Client: A tyrosine flanked by greasy side chains and arginines marks this site on a carboxymuconolactone decarboxylase family protein from Alphaproteobacteria.

The target is: MQTRFHPKTEAPALIDTLLTLRGQLTAGTVPAGLMHLIDLRASQINGCHYCIRLHTGEARRDGETADRLEQLATWTTSDTFTPDERAALAWTEALTRGAPSSAIDRLHGQLRAHFDDLQVAEITMCVAAINAWNRIGIASYREAEPAIAG

The starting minibinder is: SLLSDMSKEEGFEFLRYHLMFFFGIDNEDFSDEELIEKVKEIIERLESGDDSFSSSFSDYVREMLLDILKDVLEIVQ

Structure prediction before any mutation:
């Protein structure tokens, strides 16, 4: 194991705050299956391998299939994701990659076709939270080994 | 298992990071055998309701992290 620093050891109260936020998100109105897709897609885009492994296990534990997970990175060409899942995935990608305001306007409209304002707020917080976890994971874990270069 | 594509070596590396990241347990000096014993101890403490390192965990997060530990422990044993 090669870590740069130890987030939970050095700043336990800050990590615990993020854990409390995750607890509140899992208790909210966003279905667990959708939350796992959001977590995994953001983690794939950000390249957090630990996060991908963790959330793959979580998704499988909660009933997600290997087939759908194998198609997640190319969801735009897959027919296994429902219209509401596709709306949330597009939202996740746009926020993770920093899309311009005009794209956000359009994608918000698509999201609202499937989700009410509370769900949109919770989905958005799911995206923000996983991006924060991804950044902490990438910053604290040394991934410079050649086996990861893919 | 939940992470069946993981090799034994990947499993040990995952466990070391998982313990450090969520449980605050420094394990750089652990042998693989010491790591396995520590993971078993953590599983037992979590199942018995020990809150010393998990007071911030919701029930869902606690159970999810526990199930992942168990799955990867099976891979490395």
């Amino acid at each position: 194991m090669q870590t740069r620093f130890h987030p939970k050891t050095e700043a336990p109260a800050l990590i615990d705050t993020l854990l409390t936020l995750r607890g509140q998100l899992t208790a909210g109105t966003v279905p667990a299956g959708l939350m796992h897709l959001i977590d995994l897609r953001a983690s794939q885009i950000n390249g957090c391998h630990y996060c991908i492994r963790l959330h793959t296990g979580e998704a499988r534990r909660d009933g997600e299939t290997a087939d759908r997970l194998e198609q997640l990175a190319t969801w735009t060409t897959s027919d296994t994701f429902t219209p509401d899942e596709r709306a949330a995935l597009a939202w996740t990608e746009a926020l993770t990659r920093g899309a311009p305001s005009s794209a956000i306007d359009r994608l918000h409209g698509q999201l609202r076709a499937h989700f009410d304002d509370l769900q949109v707020a919770e989905i958005t917080m799911c995206v923000a939270a996983i991006n924060a976890w991804n950044r902490i994971g990438i910053a604290s874990y040394r991934e410079a080994e050649p086996a990861i270069a893919g | 298992s939940l992470l069946s594509d993981m090799s034994k070596e990947e499993g040990f590396e995952f466990l070391r990071y998982h313990l450090m990241f969520f449980f605050g347990i420094d394990n750089e000096d652990f042998s693989d055998e010491e790591l396995i014993e520590k993971v078993k101890e953590i599983i037992e403490r979590l199942e018995s309701g020990d809150d010393s390192f998990s007071s911030s965990f919701s029930d869902y997060v606690r159970e999810m992290l526990l199930d992942i530990l168990k799955d990867v422990l099976e891979i490395v044993q």

Consultant: That is the target's Tyr50, facing the binder's first helix. All structures and outcomes here are computed, not measured.

Client: In the model, does the binder swap L3D tighten or loosen the complex?

Consultant: It loosens it. Leucine in the opening loop rests against target Arg53 and Gly57. Aspartate forms a salt bridge with Arg53, but that apparently cannot replace the packing lost here and at binder Leu2.

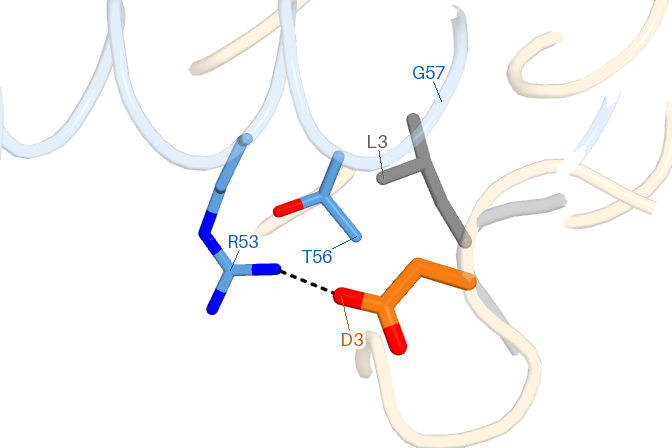
L3D beside target Arg53, Thr56 and Gly57, with the old side chain gray, the new orange and target residues blue. The close-ups each come from a single predicted structure, whose polar contacts are dashed; the discussion ignores those that don't recur across predictions.

Client: Is E10Q+F14E+N27F an improvement over the start?

Consultant: No, a large predicted step backward. In helix 1, Gln10 drops the salt bridge to target Arg53, while Glu14 makes one but loses target Leu54. Loop residue Phe27 finds no stable partner. Putting charge into a greasy patch may contribute.

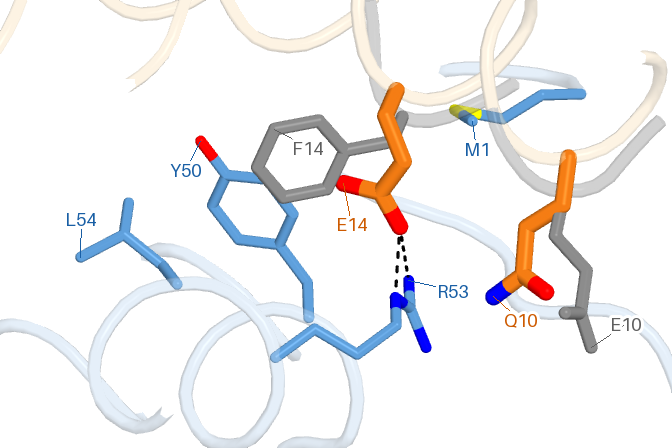
F14E and E10Q with target Tyr50, Arg53 and Leu54.

Client: Tell me plainly whether E10A alone helps or harms binding.

Consultant: It harms predicted binding. Alanine only grazes target Arg53, suggesting that the glutamate's charge and reach matter.

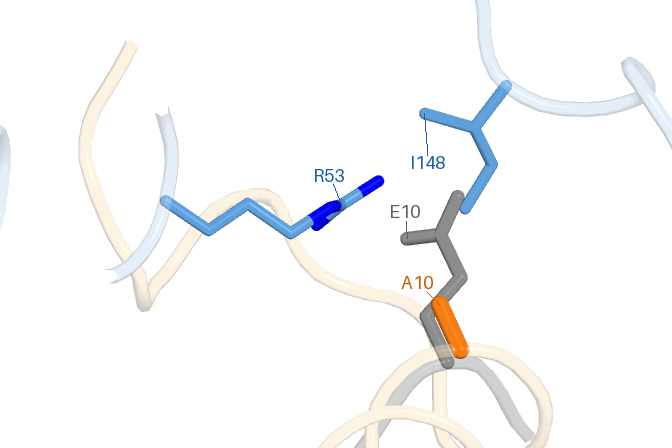
E10A near target Arg53.

Client: Does F21K+F23G+S56R strengthen or weaken the complex?

Consultant: It greatly weakens the modelled complex. Originally, helix 1's Phe21 nestles among target Pro7, Trp133 and Ile136, Phe23 brushes target Lys8, and loop Ser56 hydrogen-bonds to target Asp16. This candidate cannot be placed reliably, so blaming a buried lysine is only a guess.

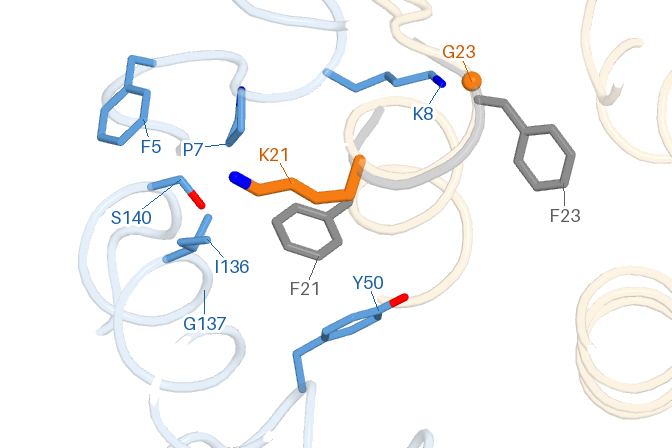
F21K and F23G laid onto the earlier pose, near target Pro7, Lys8 and Ile136.

Client: Does S58D sacrifice binding strength?

Consultant: Yes, predicted strength falls. This loop serine only skims target Gly23 and Thr26, and aspartate skims just Gly23. That explains little, though binder Tyr17 and Tyr60 also lose hydrogen bonds.

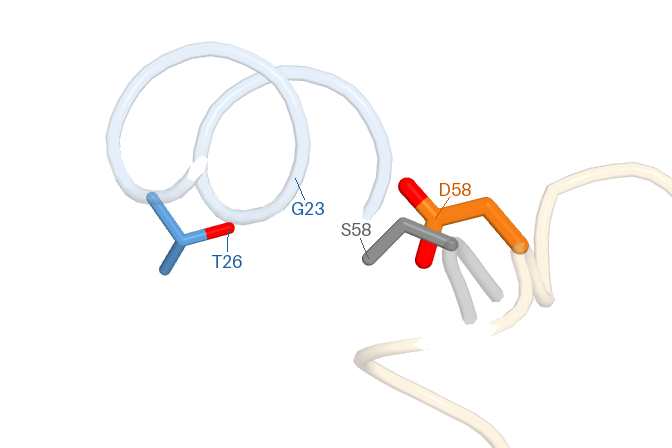
S58D beside target Gly23 and Thr26.

Client: Does Y60F tighten or loosen the modelled complex?

Consultant: It loosens it. The helix 3 ring still meets target Thr26, but without its hydroxyl it cannot hydrogen-bond to target Glu58 and Asp62, the likely cost.

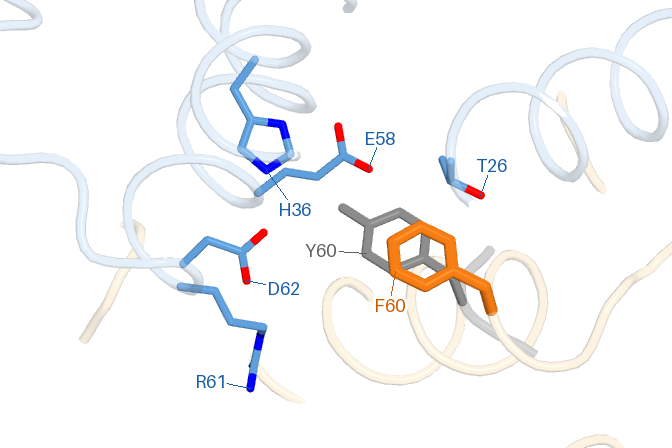
Y60F with target Thr26, Glu58 and Asp62.

Client: Is H18R+E28A+E63L an improvement?

Consultant: No, it is predicted to be far worse. Helix 1's His18 originally hydrogen-bonds to target Tyr50, while loop Glu28 and helix 3's Glu63 hardly engage. Arginine may fit poorly beside Tyr50, but no trustworthy pose emerges to support that.

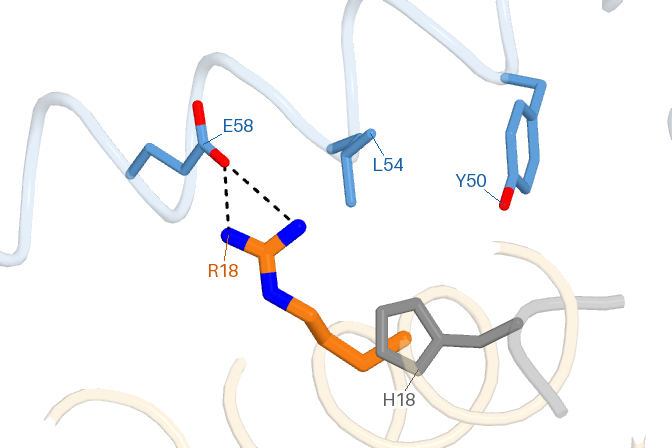
H18R near target Tyr50, Leu54 and Glu58.

Client: Does L3F help or harm?

Consultant: It helps in the prediction, and this candidate becomes the current lead. Phenylalanine covers target Arg53 and Gly57 as leucine does, and binder Asp5 gains a salt bridge to Arg53. A broad ring plausibly suits the surface that glycine leaves open.

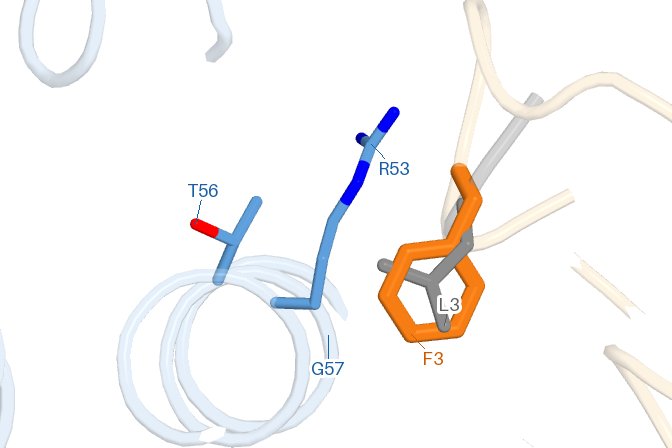
L3F beside target Arg53, Thr56 and Gly57.

Client: Does adding V61Q strengthen or weaken the complex?

Consultant: Neither, in the model, so it is set aside. Valine in helix 3 leans on target Arg22, which glutamine scarcely reaches. Gains and losses elsewhere may cancel.

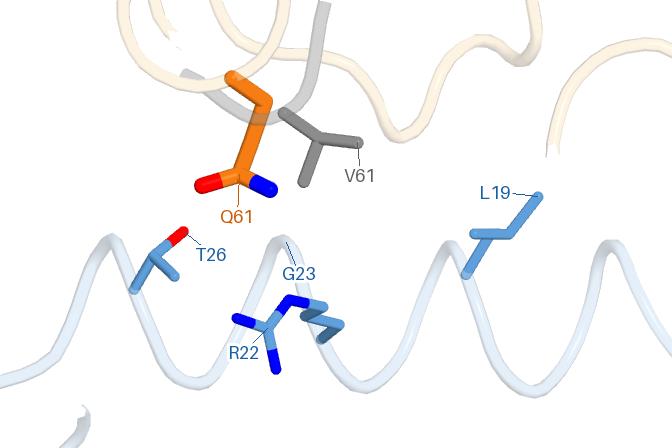
V61Q with target Leu19, Arg22 and Gly23.

Client: Does F14V+F21W+S56R sacrifice strength?

Consultant: Yes, a great deal of predicted strength. Trp21 reaches target Tyr50 and Tyr141, and Arg56 pairs with target Asp16, but Val14 gives up target Tyr50 and Leu54. Losing that ring may outweigh the new contacts, though no swap is isolated.

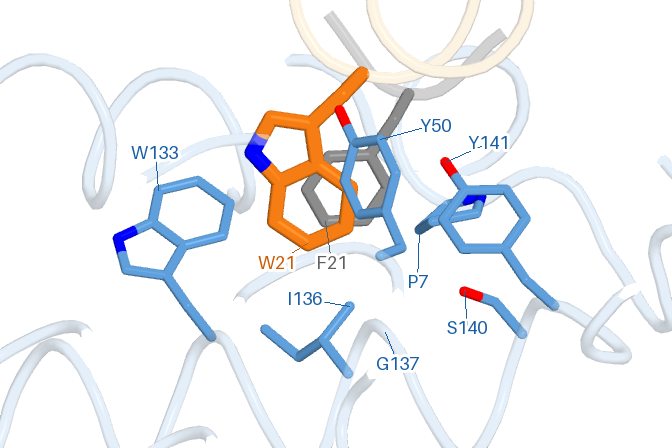
F21W among target Tyr50, Trp133, Ile136 and Tyr141.

Client: In the model, does Y17Q tighten or loosen the complex?

Consultant: Neither, and the current lead stays. This helix 1 glutamine still lies against target Tyr50 and Tyr141, so tyrosine's hydrogen bonds to target Gly137 and Ser140 seem dispensable or offset elsewhere.

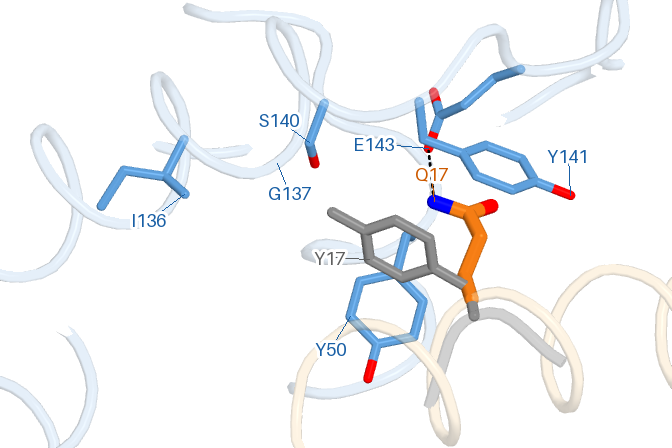
Y17Q with target Tyr50, Gly137, Ser140 and Tyr141.

Client: Is Y17Q+F22M+V61Q an improvement over the current lead?

Consultant: Yes, a predicted improvement, and all three swaps join L3F. Gln17 now hydrogen-bonds to target Glu143, while Gln61 makes only light contact. Met22 in helix 1 keeps target Leu19 but releases Tyr50, Leu54 and Trp133. Each glutamine is neutral alone, so the gain presumably comes from flexible methionine or the combination.

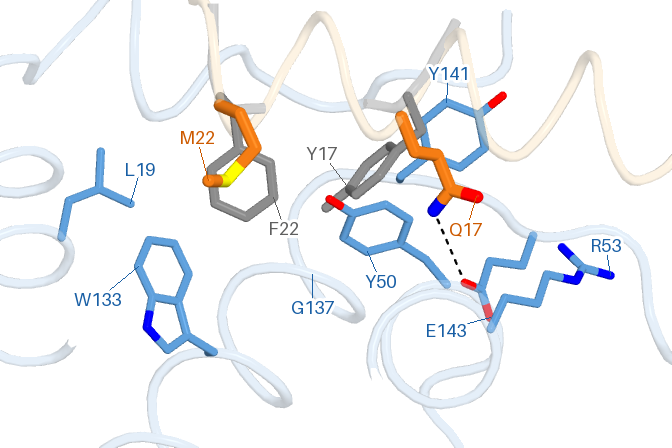
Y17Q and F22M with target Leu19, Tyr50 and Glu143.

Client: Plainly, does F23Y+G24N+Q61G help or harm?

Consultant: It harms computed binding. Loop Asn24 hydrogen-bonds to target Thr9, as glycine's backbone does, and adds packing on target Lys8. However, Tyr23 and Gly61 lose touch with the target, and binder Gln17 loses its Glu143 bond. Glycine may also destabilize helix 3.

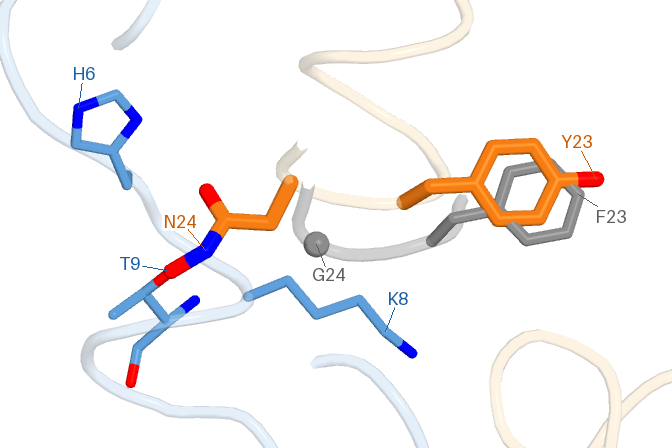
G24N and F23Y near target His6, Lys8 and Thr9.

Client: Does F21H+E28Y+M64D strengthen or weaken the complex?

Consultant: It weakens it sharply in the prediction. His21 retains only target Tyr50, and Tyr28 forfeits the hydrogen bonds that Glu28 makes to target Thr3 in the current lead. In helix 3, Asp64 pairs with target Arg61 but sits near Glu58 and Asp62, which probably repel it.

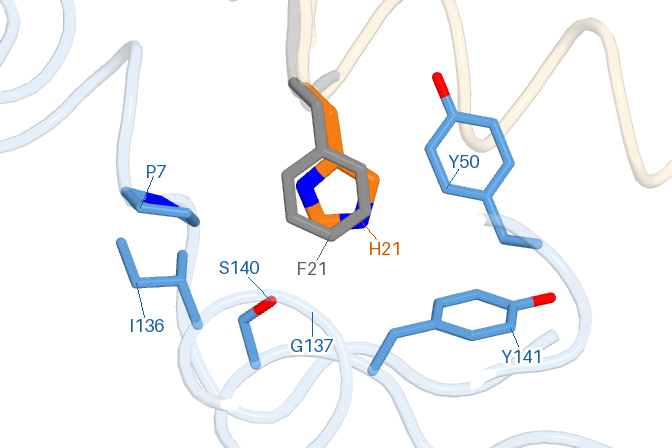
F21H with target Pro7, Tyr50 and Ile136.

Client: Does M22L+E28M+M64N sacrifice strength?

Consultant: Yes, the predicted loss is large. Leu22 only grazes target Leu19, and Met28 lets go of target Thr3. Asn64 keeps methionine's target partners, Glu58 and Arg61, but offers less greasy surface. Any of these could contribute.

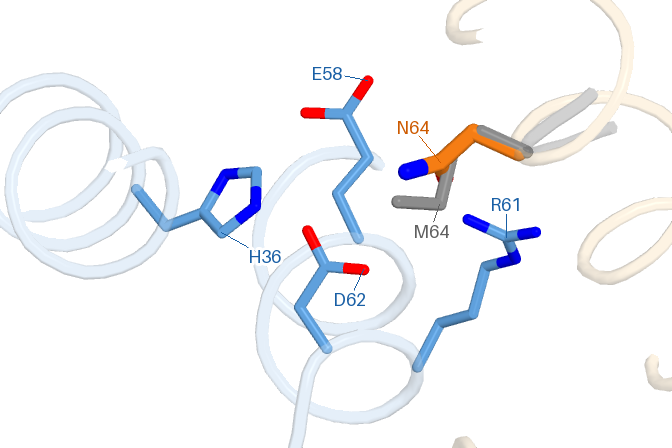
M64N beside target Glu58, Arg61 and Asp62.

Client: Does F3V+E10H+I68M tighten or loosen the modelled complex?

Consultant: It loosens it. Val3 leaves target Arg53 and Gly57, and His10 trades the Arg53 salt bridge for a hydrogen bond. Met68 in helix 3 shifts from target Glu58 to Leu54 and Gly57, apparently without compensating.

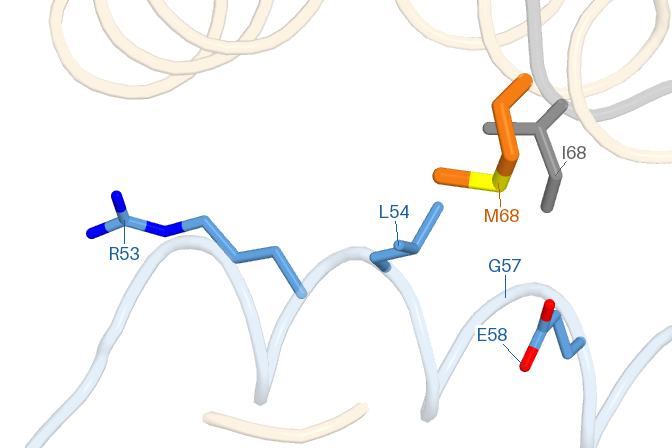
I68M with target Leu54, Gly57 and Glu58.

Client: Is F21Y+E28D+S58N an improvement?

Consultant: Yes, a predicted improvement, and all three are kept. Tyr21 loses target Ile136 but holds Pro7 and Tyr50, adding hydrogen bonds to Ser140 and the Gly137 backbone, once partners of binder Tyr17. Asp28 bonds to target His6 as well as Thr3, and Asn58 to the target's Gly23 backbone. The credit cannot be divided.

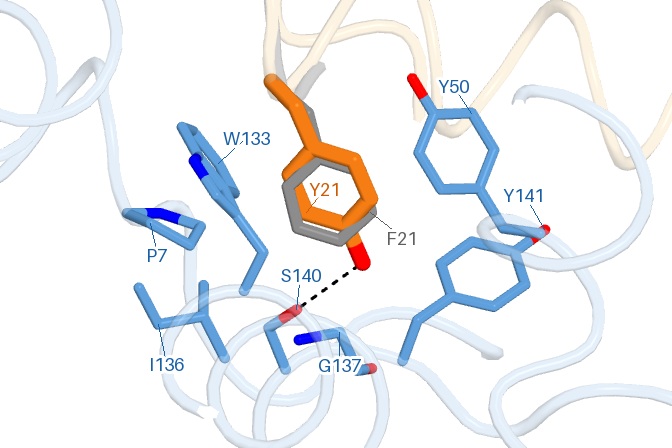
F21Y with target Pro7, Tyr50, Gly137 and Ser140.

Client: Which design is best overall?

Consultant: That one, carrying L3F+Y17Q+F21Y+F22M+E28D+S58N+V61Q, is predicted to bind far better than the start, with a confidently modelled interface.

Its sequence is: SLFSDMSKEEGFEFLRQHLMYMFGIDNDDFSDEELIEKVKEIIERLESGDDSFSSSFNDYQREMLLDILKDVLEIVQ

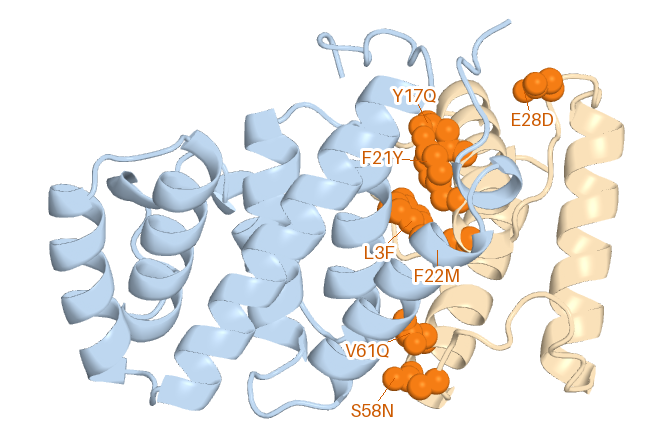
The final complex, target pale blue and binder pale orange, with changed side chains as orange spheres.

Client: What does this target want from a binder?

Consultant: The predictions favor surrounding target Arg53 with a large hydrophobic ring at binder position 3 and an acid at 10. They favor tyrosine at 60, with its hydroxyl facing target Asp62. Binder Phe14, His18 and Tyr21 gather around target Tyr50, while methionines at 22 and 64 cover target Leu19 and Glu58, respectively. Gln17, Asp28, Asn58 and Gln61 supply the binder's outlying hydrogen bonds. Support for these last three groups comes from combined swaps, so it is less certain.

The predictions disfavor aspartate at 3 or 58 and removing the acid at 10 or the hydroxyl at 60. More tentatively, they argue against shrinking Phe14, putting positive charge at 18 or 21, or placing an acid at 64. A new salt bridge is no guarantee of better predicted binding, especially when packing is lost.